The surface this binder covers is mostly helical, a patch where alanines and leucines lie among serines and a few charged side chains. It belongs to a bacterial GIY-YIG nuclease family protein, and the binder is a nanobody of 119 residues.

Target sequence: MKWTVYILECSDTSLYTGITIDLERRLEEHRAGRGAKYTKHRSPLQVRYTEHRRTKSAALTREAAIKSLARSEKLALIAAQPATWLSKPPERLLTKPLHRRTIIA

Starting nanobody: QVQLVESGGGLVQPGGSLRLSCAASGSDTDFFLMGWYRQAPGEQRESVASMFDVGAANYADSVKGRFTISRDNAKNTVALQMNSLKPEDTAVYYCHASSVAAGGRVDYWGQGTQVTVSS

A model of the two together, with the target as the first chain:
Amino acid sequence: MKWTVYILECSDTSLYTGITIDLERRLEEHRAGRGAKYTKHRSPLQVRYTEHRRTKSAALTREAAIKSLARSEKLALIAAQPATWLSKPPERLLTKPLHRRTIIA
Amino acid sequence: QVQLVESGGGLVQPGGSLRLSCAASGSDTDFFLMGWYRQAPGEQRESVASMFDVGAANYADSVKGRFTISRDNAKNTVALQMNSLKPEDTAVYYCHASSVAAGGRVDYWGQGTQVTVSS
């Protein structure tokens, strides 16, 4: 079972950190207003960061580490992502049909 | 308990190079972030470079292209290669590391190593 630790950029440019075993399903929940109170009124949402952990415990620890970062540190983490992000940009993945039509890409 | 020990500071002429090293000792945890800060007399301590455990690095604008951070996660060490040094790089350089404990983020600081760039 693979756990994804992710950062979303919200419409107000704020950053939301979470974990999930199914990122696409979780993003659908967020965009429909059923994901988290924080993201409910902050669409559209863009995935800015992902990483994986093998266990829920490791994912929760990593989520806590990321949540402890100041905004500038979170932006540095996002910006310094390796070439892997450049070959598969999260925004393009999020703007595909999986994104509901009422939510702006 | 964690202790960070810096080495590699010293006096160097403008245009010269230095390599700072920092090793974490003691009972060890994963450090999600390690890096270097510096403080000149009368100034606030500022971030110079940092590197996440996943290899992502960030640099202050004033050192980009001249300084390179690296780390060895297995040994809990971080290094800063400083090239093309300028007098304005003169400062005490502090090793920094962050981990997560039950109560949240814990930050650790070294005692500092002096870097002096002067003719």

All structures and outcomes here are computed, with no experiment behind them. Residues are numbered sequentially along each chain, not by an antibody scheme.

At the start, all three binding loops take part. Phe32 in CDR1 rests on the target's Ala65. In CDR2, Phe52 lies against target Leu69 and Leu77, and Asp53 forms a salt bridge with target Arg62. In CDR3, Val100 covers target Thr61, Ala64 and Ala65, while Arg105 hydrogen-bonds to the backbone of target Ser68. Each candidate makes its replacements in the best nanobody so far, called the reference.

The first candidate has threonine in place of Ala57 in CDR2 and isoleucine in place of Ala101 in CDR3. According to the prediction, it binds better than the starting design. Neither alanine had a steady contact. Thr57 now grazes target Ala76 and Ile101 still has no partner, so the contacts explain little. Both replacements are carried forward.

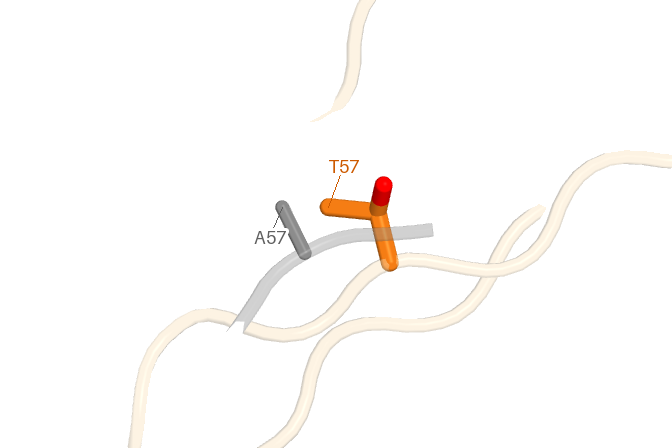
Threonine in place of Ala57, with the old side chain gray and the new one orange; target residues, blue in these close-ups, are too distant to be drawn here. In every panel, a dashed line is a polar contact in that particular model; the description keeps to bonds found in a majority of the models.

Next come leucine in place of Phe52 and aspartate in place of Ala56, both in CDR2. The model suggests that they leave affinity far lower than the reference's. Phe52 lay against target Leu69, Glu73 and Leu77, and Ala56 against that same Leu77; now no reliable complex emerges. A charge beside a leucine may be costly, though the two effects cannot be separated.

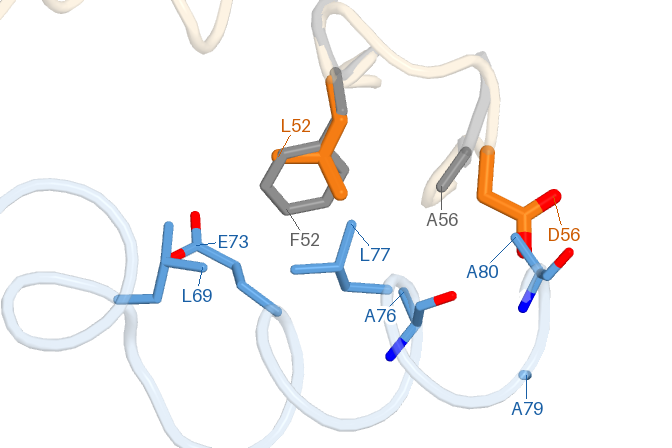
Leu52 and Asp56, laid onto the reference pose, with target Leu69, Glu73, Ala76 and Leu77.

Valine in place of Leu33 in CDR1, with serine in place of Asp53 and threonine in place of Asn58 in CDR2, is predicted to strongly disfavor complex formation. Leu33 and Asn58 only brushed the target, so losing the charge that paired with its Arg62 is a plausible cause. The candidate cannot be placed with confidence.

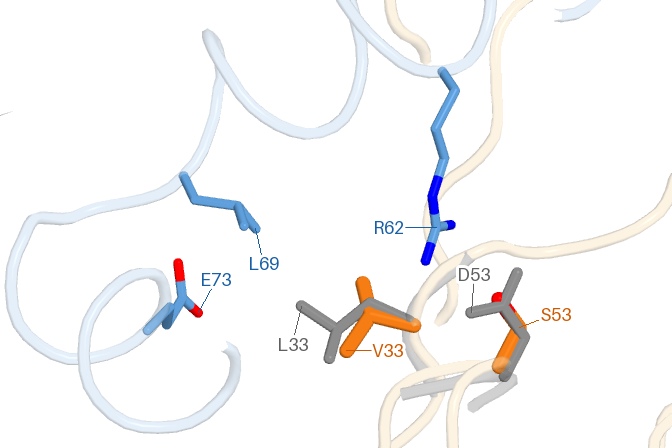
Ser53 and Val33 on the reference pose, with target Arg62, Leu69 and Glu73.

For tryptophan in place of Phe52 alone, the model reports badly impaired binding. The phenyl ring fitted among target Leu69, Glu73 and Leu77, whereas tryptophan yields no dependable pose. Both are aromatic, so the double ring is probably too bulky for this spot.

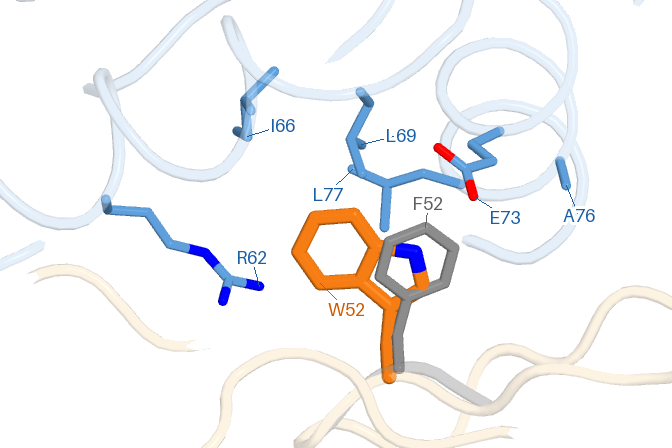
Tryptophan in place of Phe52, with target residues including Ile66, Leu69, Glu73 and Leu77.

With histidine in place of Phe32 and tyrosine in place of Arg105, predicted binding moves sharply downward. Phe32 covered target Ala65, and Arg105 hydrogen-bonded to both the backbone and side chain of target Ser68. The new contacts are uncertain, but histidine is more polar than phenylalanine, and tyrosine is unlikely to reproduce arginine's bonds.

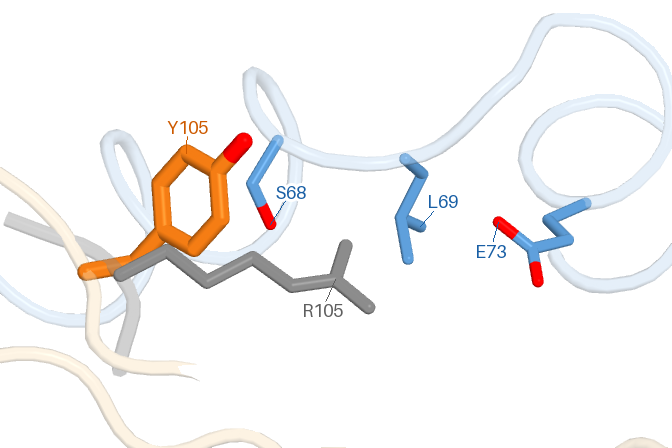
Tyrosine in place of Arg105, with target Ser68, Leu69 and Glu73.

Another candidate carries arginine in place of Phe32, threonine in place of Asp53 and glycine in place of Arg105. It is predicted to bind far worse than the reference. The side chains that met target Ala65, Arg62 and Ser68 all change at once, and any of these losses could explain the lack of a convincing complex.

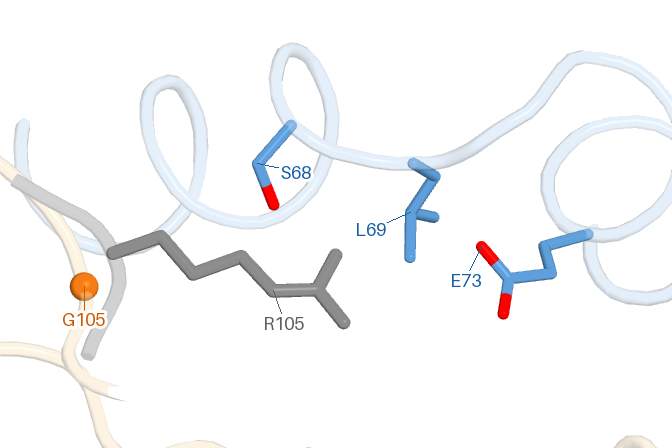
Gly105 on the reference pose, with target Ser68, Leu69 and Glu73.

Glutamine in place of Asn58, the model suggests, leaves affinity higher than before. Asparagine only skimmed target Ser72, Glu73 and Ala76. Glutamine hydrogen-bonds to the backbone of that serine and settles against the other two. It carries the same amide on a chain one carbon longer, which apparently supplies the missing reach. This candidate becomes the reference.

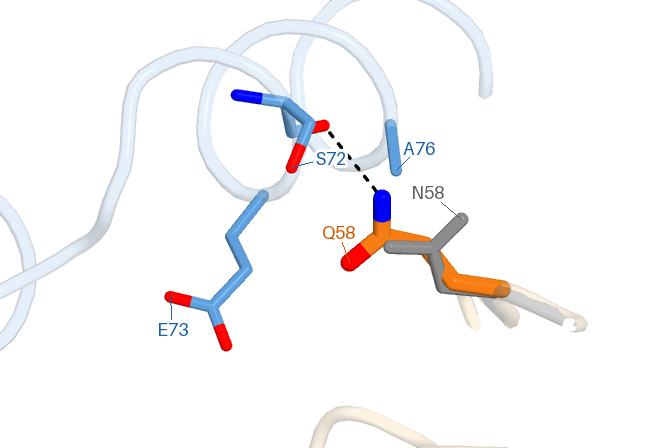
Glutamine in place of Asn58, with target Ser72, Glu73 and Ala76.

Tryptophan in place of both Phe32 and Asp53 is expected to weigh heavily against complex formation. The ring over target Ala65 grows, the charge facing target Arg62 disappears, and no trustworthy pose remains. Crowding and the lost salt bridge may both contribute.

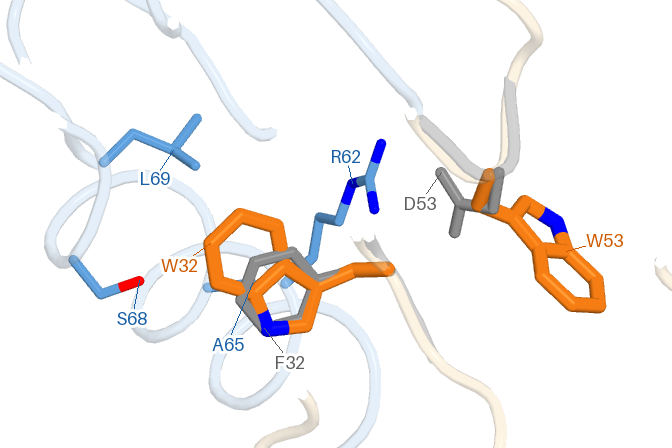
Trp32 and Trp53 on the reference pose, with target Arg62, Ala65, Ser68 and Leu69.

For tyrosine in place of Val54 in CDR2 and serine in place of Val100, the computed result is much weaker binding. Val54 lightly touched target Glu51, Arg62 and Leu77, while Val100 sat on target Thr61, Ala64 and Ala65. A small polar serine probably serves that methyl-rich patch poorly, but there is no reliable structure to check.

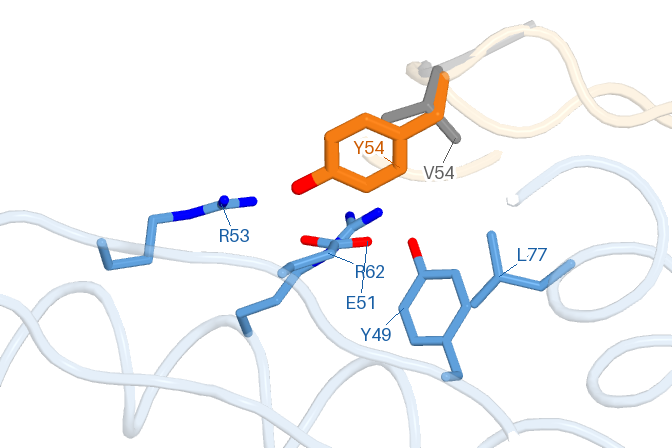
Tyr54 on the reference pose, with target Tyr49, Glu51, Arg53, Arg62 and Leu77.

Valine in place of Ala56, threonine in place of Val100 and phenylalanine in place of Arg105 send predicted binding steeply down. The model cannot settle on a complex. Extra bulk beside target Leu77, a hydroxyl on the target's alanine patch and a side chain unable to hydrogen-bond to its Ser68 are all possible causes.

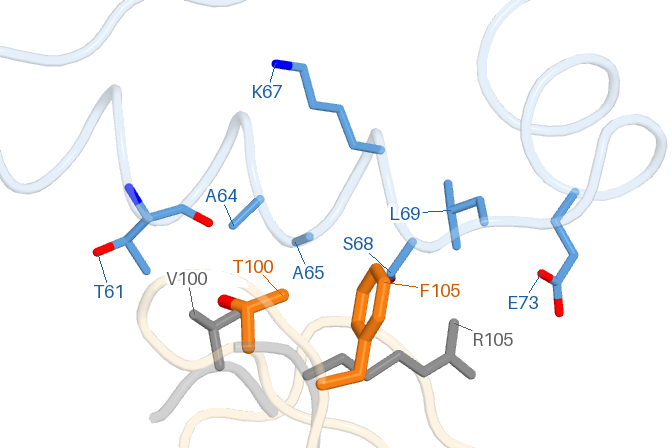
Phe105 and Thr100 on the reference pose, with target Thr61, Ala64, Ala65 and Ser68.

The next candidate has aspartate in place of Gln58, asparagine in place of Val100 and methionine in place of Gly103 in CDR3. By the prediction, it binds far worse than the reference. Gln58 bonded to target Ser72 and Gly103 grazed target Ala64; the new contacts are unresolved. Position 100 again turns polar and methionine may crowd the helix, but neither effect is isolated.

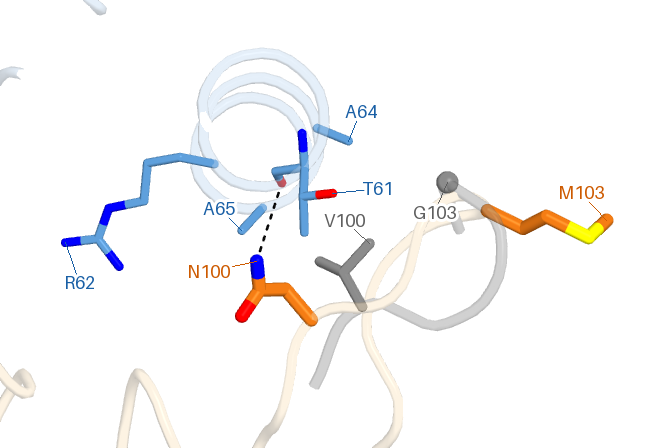
Asn100 and Met103, with target Thr61, Arg62, Ala64 and Ala65.

Tyrosine in place of both Val54 and Gln58, plus lysine in place of Gly104 in CDR3, leaves modelled affinity far lower. The nanobody shifts, with Tyr54 leaning on target Arg62 and Tyr58 on target Ser72. Position 104 has no steady contact before or after. Glutamine's hydrogen bond and its packing on target Glu73 and Ala76 are gone, and the rings seem not to compensate.

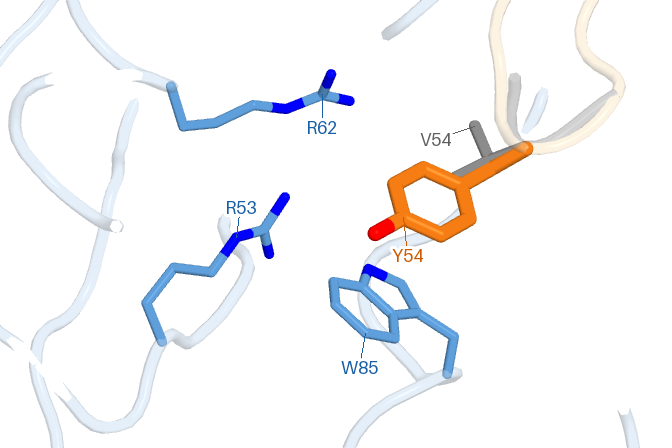
Tyrosine in place of Val54, with the old binder laid onto the new pose, near target Arg53, Arg62 and Trp85.

Tryptophan in place of Phe32, glycine in place of Asp53 and methionine in place of Val100 likely make complex formation much less favorable, by the model's account. No credible pose appears. Glycine cannot pair with target Arg62, and two larger side chains may fit poorly where phenylalanine and valine shared target Ala65.

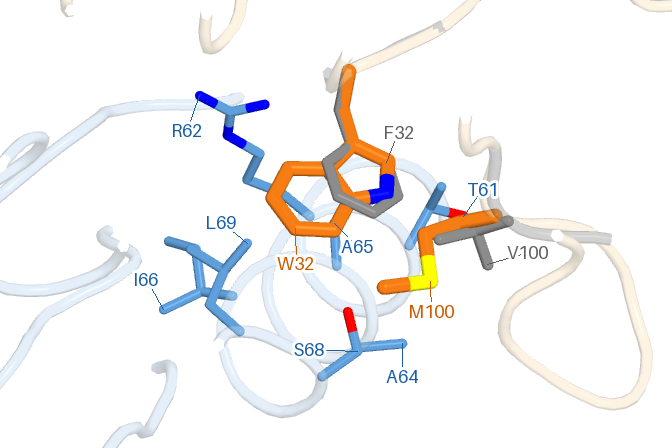
Trp32 and Met100 on the reference pose, with target Thr61, Ala64, Ala65 and Leu69.

For leucine in place of Phe52, threonine in place of Val54 and aspartate in place of Gln58, the model reports improved binding. Leu52 keeps target Leu69 and Leu77 but lets go of Glu73, and Thr54 rests against the Leu77 that valine only brushed. Asp58 hydrogen-bonds to target Ser72, although it sits near the like charge of Glu73.

Elsewhere, the nanobody's Phe32 reaches target Leu69, while its Leu33 packs against target Glu73 and its Ser50 hydrogen-bonds to it. Leu52 and Asp58 each appeared in a losing candidate, so the accompanying replacements evidently matter. All three changes enter the reference, with the credit shared.

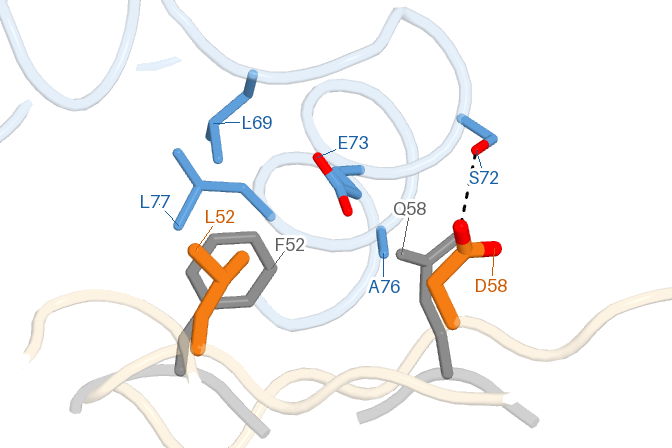
Asp58 and Leu52, with target Leu69, Ser72, Glu73, Ala76 and Leu77.

With threonine in place of Leu33 and leucine in place of both Ala56 and Arg105, predicted binding falls a long way. The old side chains met target Glu73, Ala76 and Ser68, respectively, and the new ones cannot be located reliably. Losing arginine's hydrogen bonds is one suspect, and added bulk at position 56 is another.

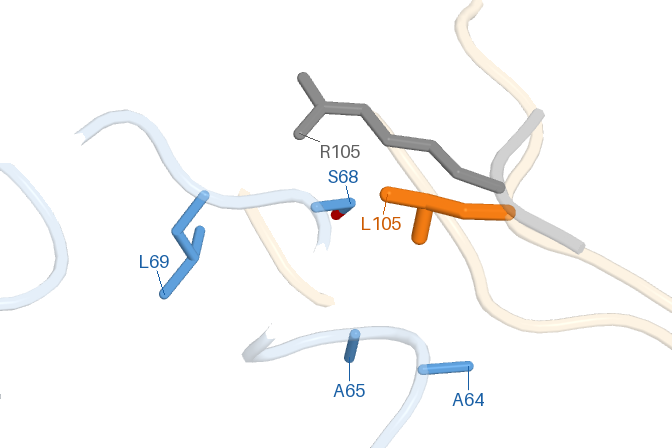
Leu105 on the reference pose, with target Ala64, Ala65, Ser68 and Leu69.

A candidate with isoleucine in place of both Asp28 and Leu33 in CDR1, and alanine in place of Ser98 in CDR3, is predicted to bind better than the reference. Ile33 lies against target Glu73 as leucine did, and positions 28 and 98 have no steady contact either way. The nanobody's Ser50 even loses its hydrogen bond, so the contacts do not explain the gain. All three replacements are kept.

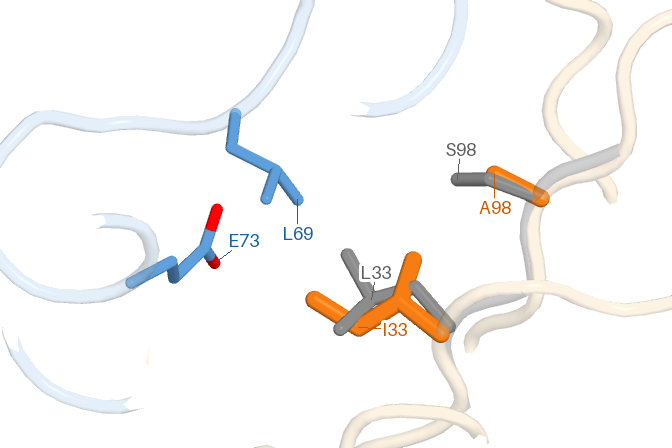
Ile33 and Ala98, with target Leu69 and Glu73.

Methionine in place of Phe32, tryptophan in place of Thr57 and leucine in place of Arg105 leave affinity far lower, the model suggests. In a shifted pose, Met32 adds target Ile66 to the old Ala65 and Leu69 contacts, and Trp57, like threonine, only grazes target Ala76. Leu105 touches target Ala65 and Ser68 without arginine's hydrogen bonds. The nanobody's Ile33 trades target Glu73 for Leu69, and its Asp58 no longer packs against target Ser72 or sits close to Glu73. The new nonpolar contacts apparently fail to offset the losses.

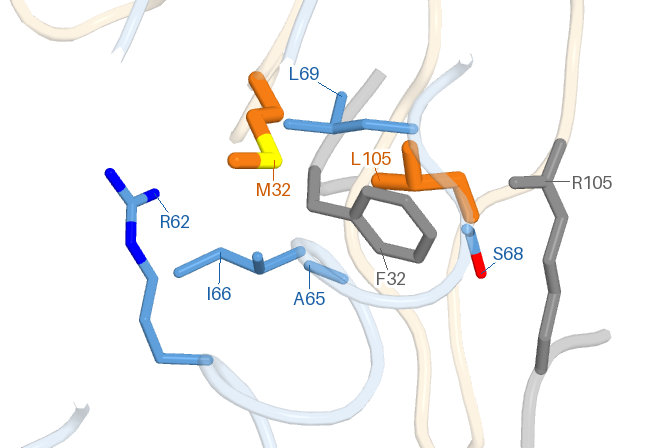
Met32 and Leu105, with target Arg62, Ala65, Ile66, Ser68 and Leu69.

The best design overall carries Ile28, Ile33, Leu52, Thr54, Thr57, Asp58, Ala98 and Ile101, and is predicted to bind far better than the start, with a confidently modelled interface.

Final nanobody: QVQLVESGGGLVQPGGSLRLSCAASGSITDFFIMGWYRQAPGEQRESVASMLDTGATDYADSVKGRFTISRDNAKNTVALQMNSLKPEDTAVYYCHAASVIAGGRVDYWGQGTQVTVSS

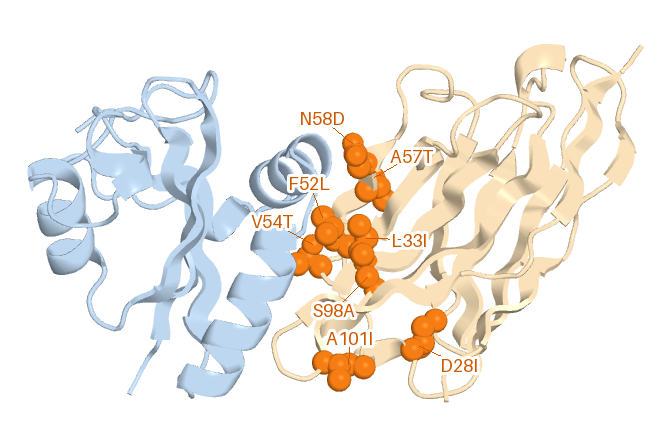
The final complex, with the target pale blue, the nanobody pale orange and side chains that differ from the start as orange spheres.

Against this target, the predictions favor keeping four nanobody residues: Phe32 over target Ala65 and Leu69, acidic Asp53 facing target Arg62, compact nonpolar Val100 on target Thr61, Ala64 and Ala65, and Arg105 donating hydrogen bonds to target Ser68. Every candidate that replaces one fares far worse, though none is changed alone.

They also favor a medium-sized hydrophobic side chain at nanobody position 52 against the target's two leucines, and a hydrogen-bonding partner for target Ser72 at position 58: glutamine, or aspartate together with Leu52 and Thr54. Leucine or isoleucine at 33 and a small alanine at 56 complete the interface. The predictions argue against tryptophan at 52 and, less directly, against tyrosine at 54, bulk or charge at 56, polar or longer side chains at 100, and giving up the salt bridge or arginine's hydrogen bonds for more hydrophobic surface.